# Tuning a nanobody against an XRE family regulator

Our target is a bacterial transcriptional regulator of the XRE family, or possibly one domain of it. The site we care about is mostly helical, with a small hydrophobic patch bordered by charged and polar side chains.

Here is the target: MNTRLSVIVGCNIKRHRKKLCLSQEKLAERAGLHRTYIGGVERGERNITLDSLQVIAIALNIAPTKLIMETNNV

And here is the starting nanobody: DVQLVESGGGSVQAGGSLRLSCAASGKDFDDFAYGWFRQAPGKEREGVAAGYTWTGRKYYADSVKGRFTVSLDNAENTVYLQMNSLKPEDTALYYCAAARGAILGLLAPEKYDYWGQGTQVTVSS

The two are predicted to dock like this:
């Protein structure tokens, strides 16, 4: 069974955000997005747009591929 | 809510160097994109160099790569543009600009919300 990509992306965003000790509000500010959007994306409840993925990756200072890939370690 | 003041412009001979400064005042220096733009008479404003306060990655127009360096000093709330090996075609009014948060197209002037008044750079042959 393959996990939905939206869930994978949401988990990756949350993990990297927490590594930087950022709140959802701070990540949203840095990404130029609304905090409720970040919340929904992290919970896998929203299909993220490619532009939103890119600005979130910039806000987290990581490559967008880090948000798409299933990670099998920390 | 961010005010930007450029300084360091002037006249220099080709091959010379100048360092521009952009002092940012307002609530936060953090979480902004900052960019340097220039406009020569009769031309459209174009992006020169830009970066974010929270990344080490910098972006440059092809025409200035290897000659210009942008740096951001969070402690001084200041953005710098070191311009080396200046050419007459670098003559322009140089602007500092800022936008809150990440933007796509970091060298696109239409993406920036806050602008300084500009500082003139003139490079004679």
């Amino acid at each position: 069974m393959n996990t939905r990509l939206s869930v994978i992306v949401g988990c990756n965003i949350k993990r990297h955000r927490k590594k930087l000790c950022l709140s959802q509000e701070k990540l949203a500010e840095r990404a130029g997005l609304h905090r409720t959007y970040i919340g929904g994306v992290e919970r896998g409840e929203r299909n993220i747009t490619l532009d939103s993925l890119q600005v979130i990756a910039i806000a987290l200072n990581i490559a967008p591929t880090k948000l798409i890939m299933e990670t099998n370690n920390v | 809510d961010v005010q930007l003041v450029e300084s360091g412009g002037g006249s220099v001979q080709a091959g010379g160097s100048l360092r521009l400064s952009c002092a940012a005042s307002g609530k936060d220096f953090d979480d902004f994109a900052y960019g340097w733009f220039r406009q020569a008479p009769g031309k459209e404003r174009e992006g020169v160099a830009a970066g974010y306060t929270w990344t080490g990655r910098k972006y440059y127009a092809d025409s200035v790569k290897g000659r210009f360096t942008v740096s951001l000093d969070n402690a001084e709330n200041t953005v710098y543009l070191q311009m080396n090996s200046l050419k007459p075609e670098d003559t322009a009014l140089y602007y500092c600009a800022a936008a809150r948060g990440a933007i796509l197209g970091l060298l696109a002037p239409e993406k920036y919300d806050y602008w300084g008044q500009g500082t003139q750079v003139t490079v004679s042959s």

We number sequentially along each chain, without an antibody numbering scheme. The target's patch includes V55, I58 and A59, and around it lie K26, E29, R30, D51, Q54 and N61. The binder meets this surface with D31 from CDR1, with Y52, W54 and T55 from CDR2, and with A102 and L104 from CDR3.

Structures and outcomes alike are computed here: a prediction, not an assay, decides each verdict. We compare every variant with the best design so far, which we call the parent sequence.

## 1. A102F

For A102F, predicted binding to the target is far lower. In the parent sequence, this CDR3 alanine rests against target V55 and I58 while its backbone hydrogen-bonds to the backbone of target R30. With phenylalanine, no reliable binding pose emerges. Backbones that close together probably leave little room for a ring.

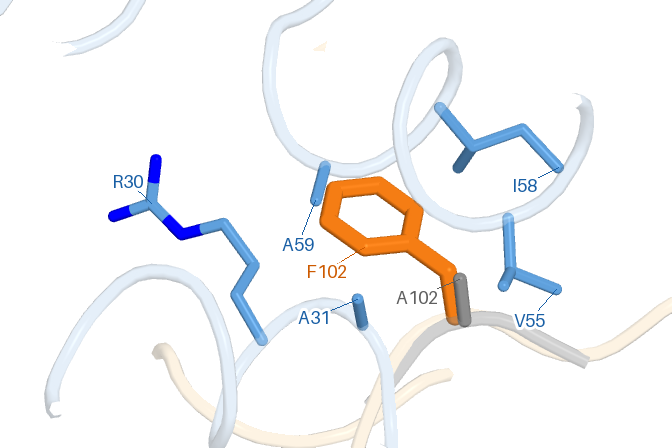
A102F is laid onto the earlier pose, with the old side chain gray, the new one orange, and target R30, A31, V55, I58 and A59 blue. Each close-up shows one of several predicted models, with close polar atoms joined by dashes; some don't hold up in repeat predictions, and the text doesn't count them.

## 2. L104N

The predicted binding verdict on L104N: much worsened. This CDR3 leucine lies against target D51, Q54 and V55, and with asparagine the binder cannot be placed with confidence. Asparagine is similar in size but polar, so the likely loss is hydrophobic cover for the target's valine.

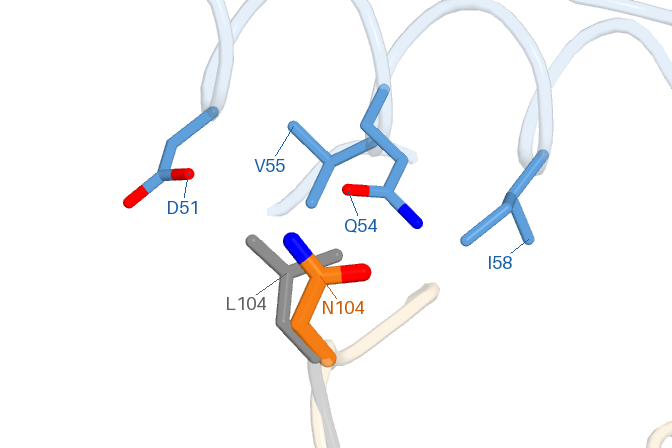
L104N is overlaid on the earlier pose, beside target D51, Q54, V55 and I58.

## 3. G101R and L104V

The variant carrying G101R and L104V loses predicted affinity. In CDR3, G101 only grazes target E29 and R30, while L104 reaches target D51, Q54 and V55. The new complex is too uncertain for us to read its contacts. Valine may be too short, or arginine may crowd the loop; we cannot separate the two.

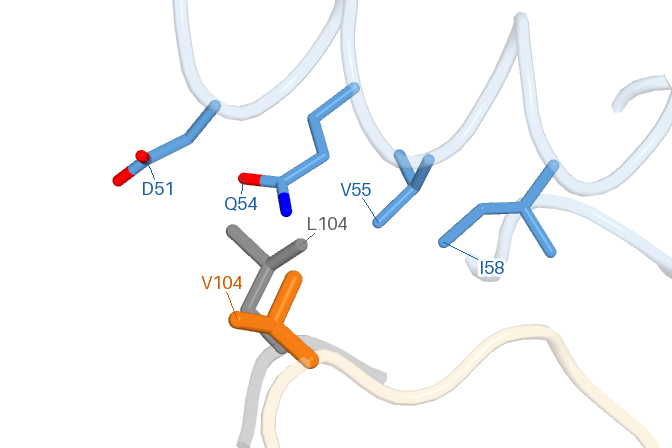
L104V appears with target D51, Q54, V55 and I58.

## 4. G101R and A102Y

The mutant with G101R and A102Y is expected to bind far less avidly than the parent sequence. Two tiny residues become large ones, just where CDR3 meets the backbone of target R30, and no dependable pose remains. Arginine could in principle pair with target E29, but crowding plausibly outweighs any attraction.

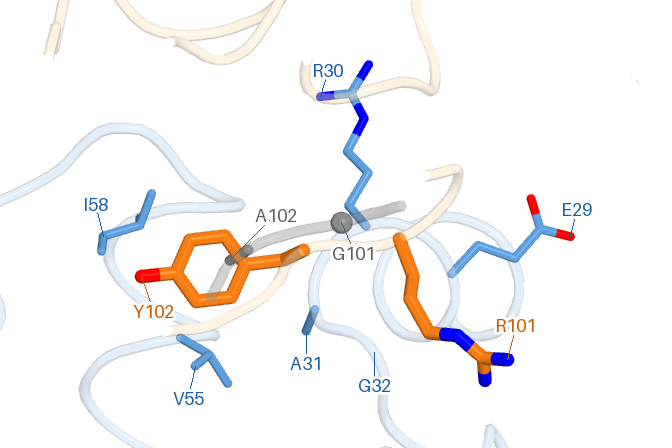
G101R and A102Y are shown with target E29, R30, A31, G32, V55 and I58.

## 5. I103F

We modify the binder through I103F, and its predicted affinity falls steeply. This CDR3 isoleucine only brushes target I58, yet the variant has no trustworthy placement. So light a contact does not explain the loss. Perhaps isoleucine helps shape the loop that presents its neighbours, A102 and L104.

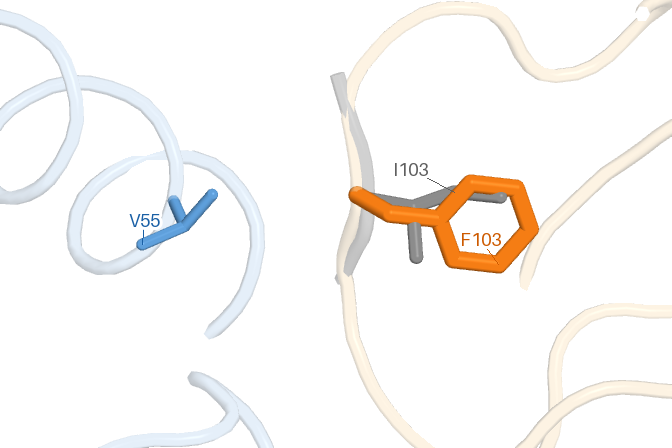
I103F is drawn beside target V55.

## 6. G101V

G101V seems to diminish affinity greatly in the prediction. The glycine makes only glancing contact with target E29 and R30, but replacing it alone leaves the pose unresolved. Glycine can adopt backbone angles that a branched valine resists, so the loop may need that freedom, or simply the space.

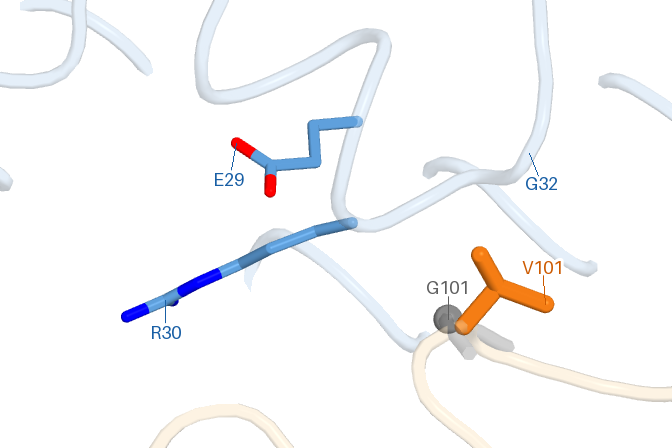
G101V is seen with target E29, R30 and G32.

## 7. D28T

For D28T, predicted binding to the target is higher. Neither residue at this CDR1 position keeps a steady contact with the target. However, nearby binder D31, which already forms salt bridges with target K26 and R30, now also packs against R30. Removing a neighbouring negative charge may help it settle there. D28T joins the parent sequence.

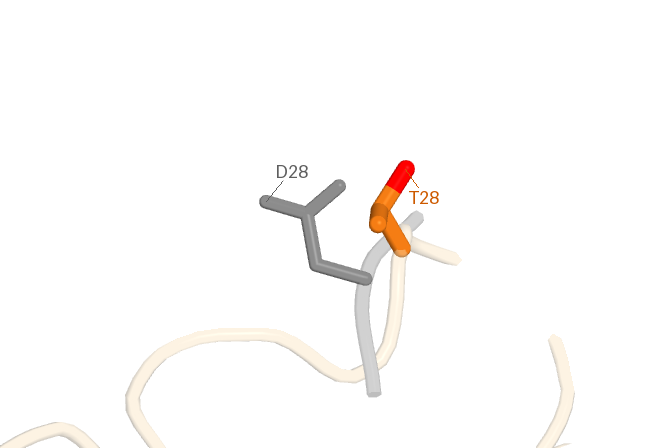
D28T is shown with no target residue close enough to draw.

## 8. T55H and A102E

The computed binding verdict on T55H with A102E: sharply worsened. In the parent sequence, binder T55 touches target N61 and binder A102 faces the hydrophobic patch. The variant's own contacts cannot be assigned reliably. Burying a glutamate beside target V55 and I58 would probably be costly, although the histidine may contribute too.

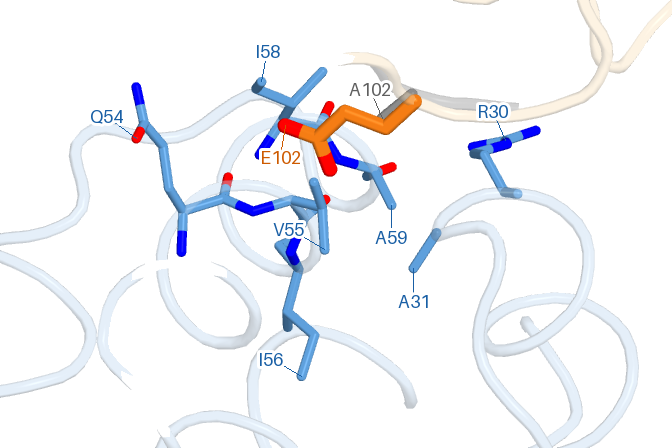
A102E is laid onto the earlier pose, among target residues including R30, V55 and I58.

## 9. W54Q

The W54Q variant loses a great deal of predicted affinity. In the parent sequence, this CDR2 tryptophan spreads across target R30, I58 and A59 and hydrogen-bonds to the backbone of the last two. With glutamine, we get no convincing complex. Glutamine can also form hydrogen bonds, which suggests that the broad aromatic ring is what it fails to replace.

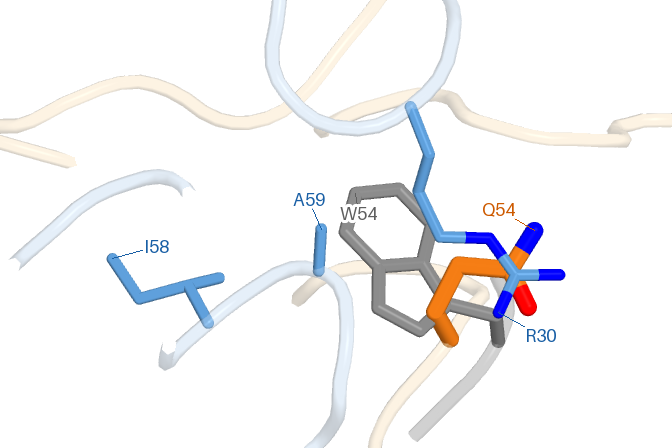
W54Q is overlaid on the earlier pose, with target R30, I58 and A59.

## 10. T55I and A108R

The mutant with T55I and A108R is expected to bind more avidly than the parent sequence. In CDR2, threonine touches only target N61, whereas isoleucine also reaches target I58. Position 108, in CDR3, has no lasting target contact before or after. Extra hydrophobic packing is an attractive explanation, but neither mutation is tested alone. We carry both forward, alongside D28T.

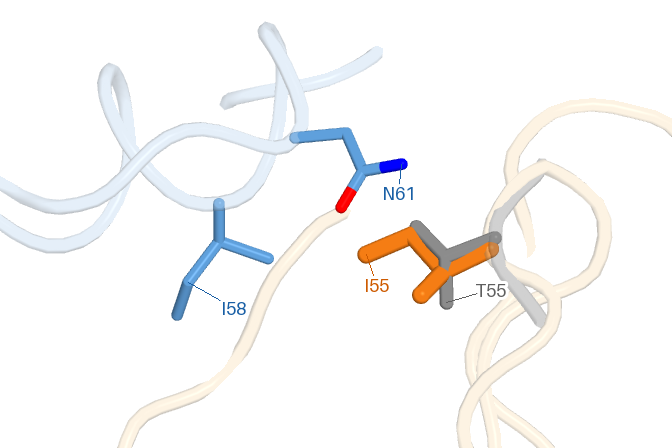
T55I appears with target I58 and N61.

## 11. Y52N and A102T

We modify the binder through Y52N and A102T, and its modelled affinity falls a long way. Both original residues lean on target I58, and without them the binder's position becomes uncertain. Asparagine removes an aromatic surface from CDR2, while threonine adds a polar branch where CDR3 approaches the target closely. Either could be responsible.

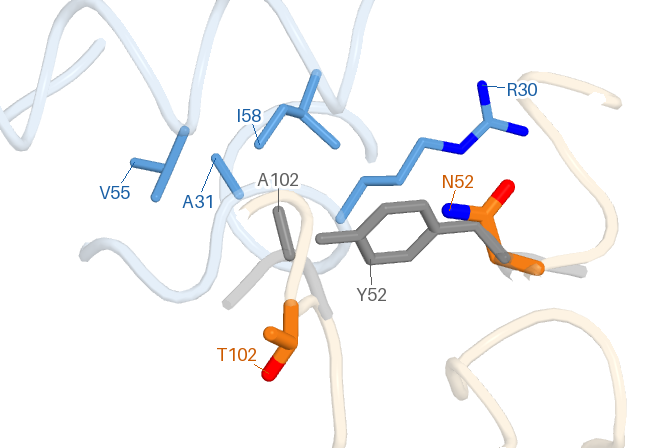
Y52N and A102T are laid onto the earlier pose, near target R30, A31, V55 and I58.

## 12. G101D and L104F

Together, G101D and L104F seem to diminish predicted affinity severely. We have no credible pose, so we reason from the old contacts. Aspartate would replace a flexible glycine with a negative charge near target E29. Phenylalanine remains hydrophobic, but may fit poorly where leucine meets target D51, Q54 and V55.

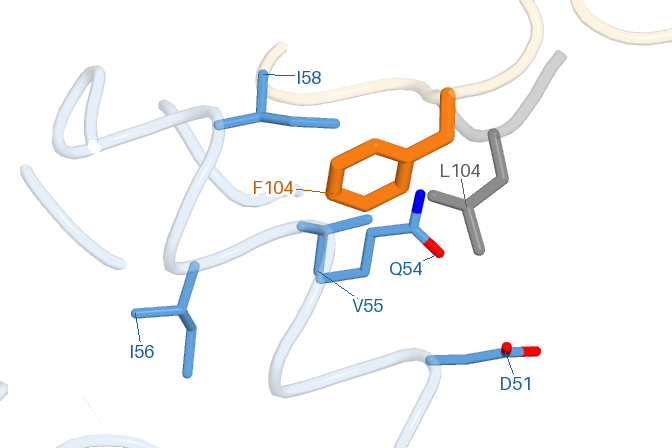
L104F is overlaid on the earlier pose, with target D51, Q54, V55, I56 and I58.

## 13. D113G

For D113G, predicted binding to the target is about steady. This CDR3 position makes no consistent target contact as either aspartate or glycine, which fits a side chain that contributes little to the interface. The parent sequence keeps D113.

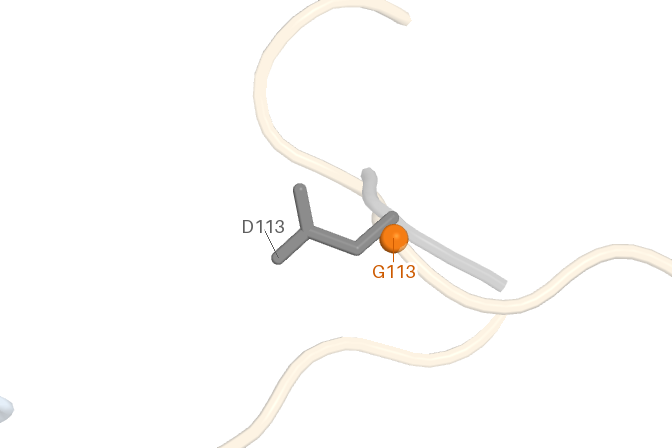
D113G is shown without target residues, since none is near enough to draw.

## 14. I55L

The predicted binding verdict on I55L: worsened. The binder's isoleucine contacts target I58 and N61, while leucine keeps only N61. These side chains are isomers of similar hydrophobicity, so shape is the likely difference. Isoleucine branches right beside the backbone, and leucine one carbon farther out.

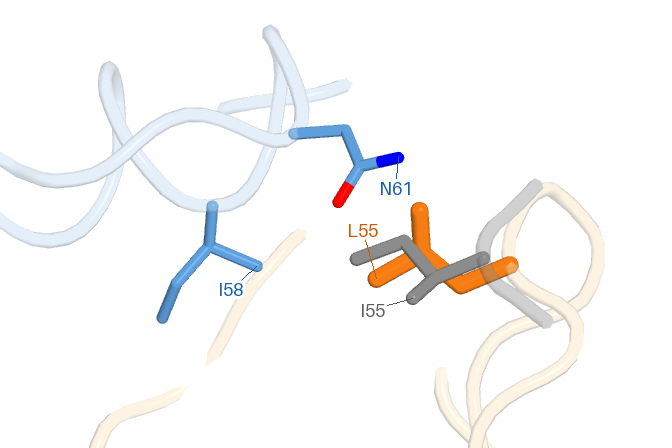
I55L is drawn with target I58 and N61.

## 15. I55A

The I55A variant loses predicted affinity. Alanine also keeps the contact with target N61 and gives up target I58, presumably because it is too short. Taken with leucine, this suggests that the position benefits from bulk of a particular shape. Isoleucine stays.

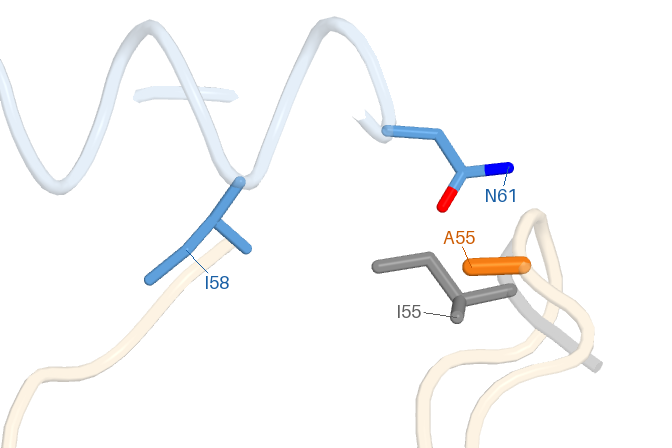
I55A is seen beside target I58 and N61.

## 16. T53S

The T53S mutant is expected to bind more avidly than the parent sequence. This CDR2 residue sits between binder Y52 and W54, with no persistent target contact in either form. Elsewhere, binder D31 is no longer close to the like-charged target E29. A small shift may relieve that repulsion, though the contacts do not show how losing a methyl group would cause it. We keep T53S.

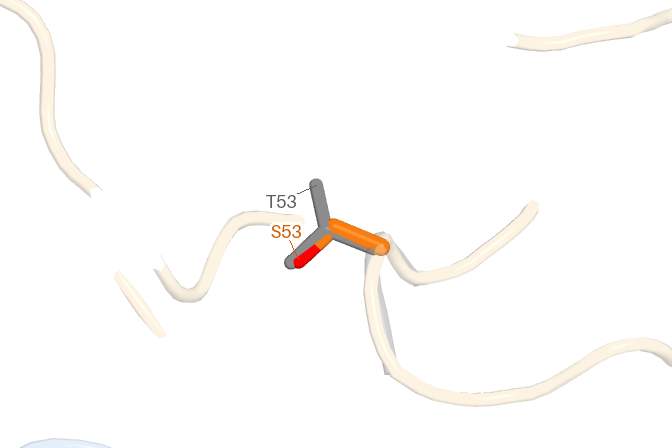
T53S appears with no target residue near enough to include.

## What the target asks of a binder

The best design carries D28T, T53S, T55I and A108R. It is predicted to bind far better than the starting nanobody, with a confidently modelled interface.

Here is its sequence: DVQLVESGGGSVQAGGSLRLSCAASGKTFDDFAYGWFRQAPGKEREGVAAGYSWIGRKYYADSVKGRFTVSLDNAENTVYLQMNSLKPEDTALYYCAAARGAILGLLRPEKYDYWGQGTQVTVSS

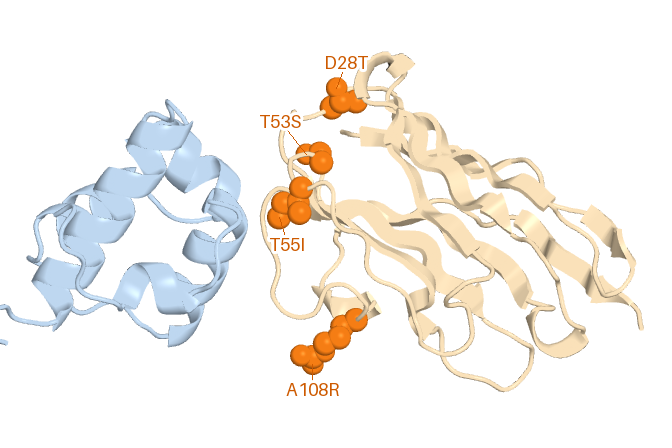
The whole final complex shows the target in pale blue and the binder in pale orange, with the side chains changed by D28T, T53S, T55I and A108R as orange spheres.

So what do the predictions favor? In CDR3, they favor a small alanine at binder 102, against the hydrophobic patch and the backbone of target R30, and a leucine at 104 over target V55. Binder G101 and I103 are worth preserving despite their light contacts.

In CDR2, they favor tryptophan at binder 54, spanning target R30, I58 and A59, with Y52 also resting on I58, although that tyrosine is never changed alone. Isoleucine is the preferred residue among those tried at binder 55. In the final model it touches only target N61, so reaching I58 may not be its whole advantage. In CDR1, the acidic D31, never mutated here, pairs with target K26 and R30.

Above all, the predictions argue against adding bulk or charge at binder 101 and 102, or trading W54 or L104 for a polar amide. They favor leaving that core intact and making modest changes beside it, even at positions with no steady contact with the target.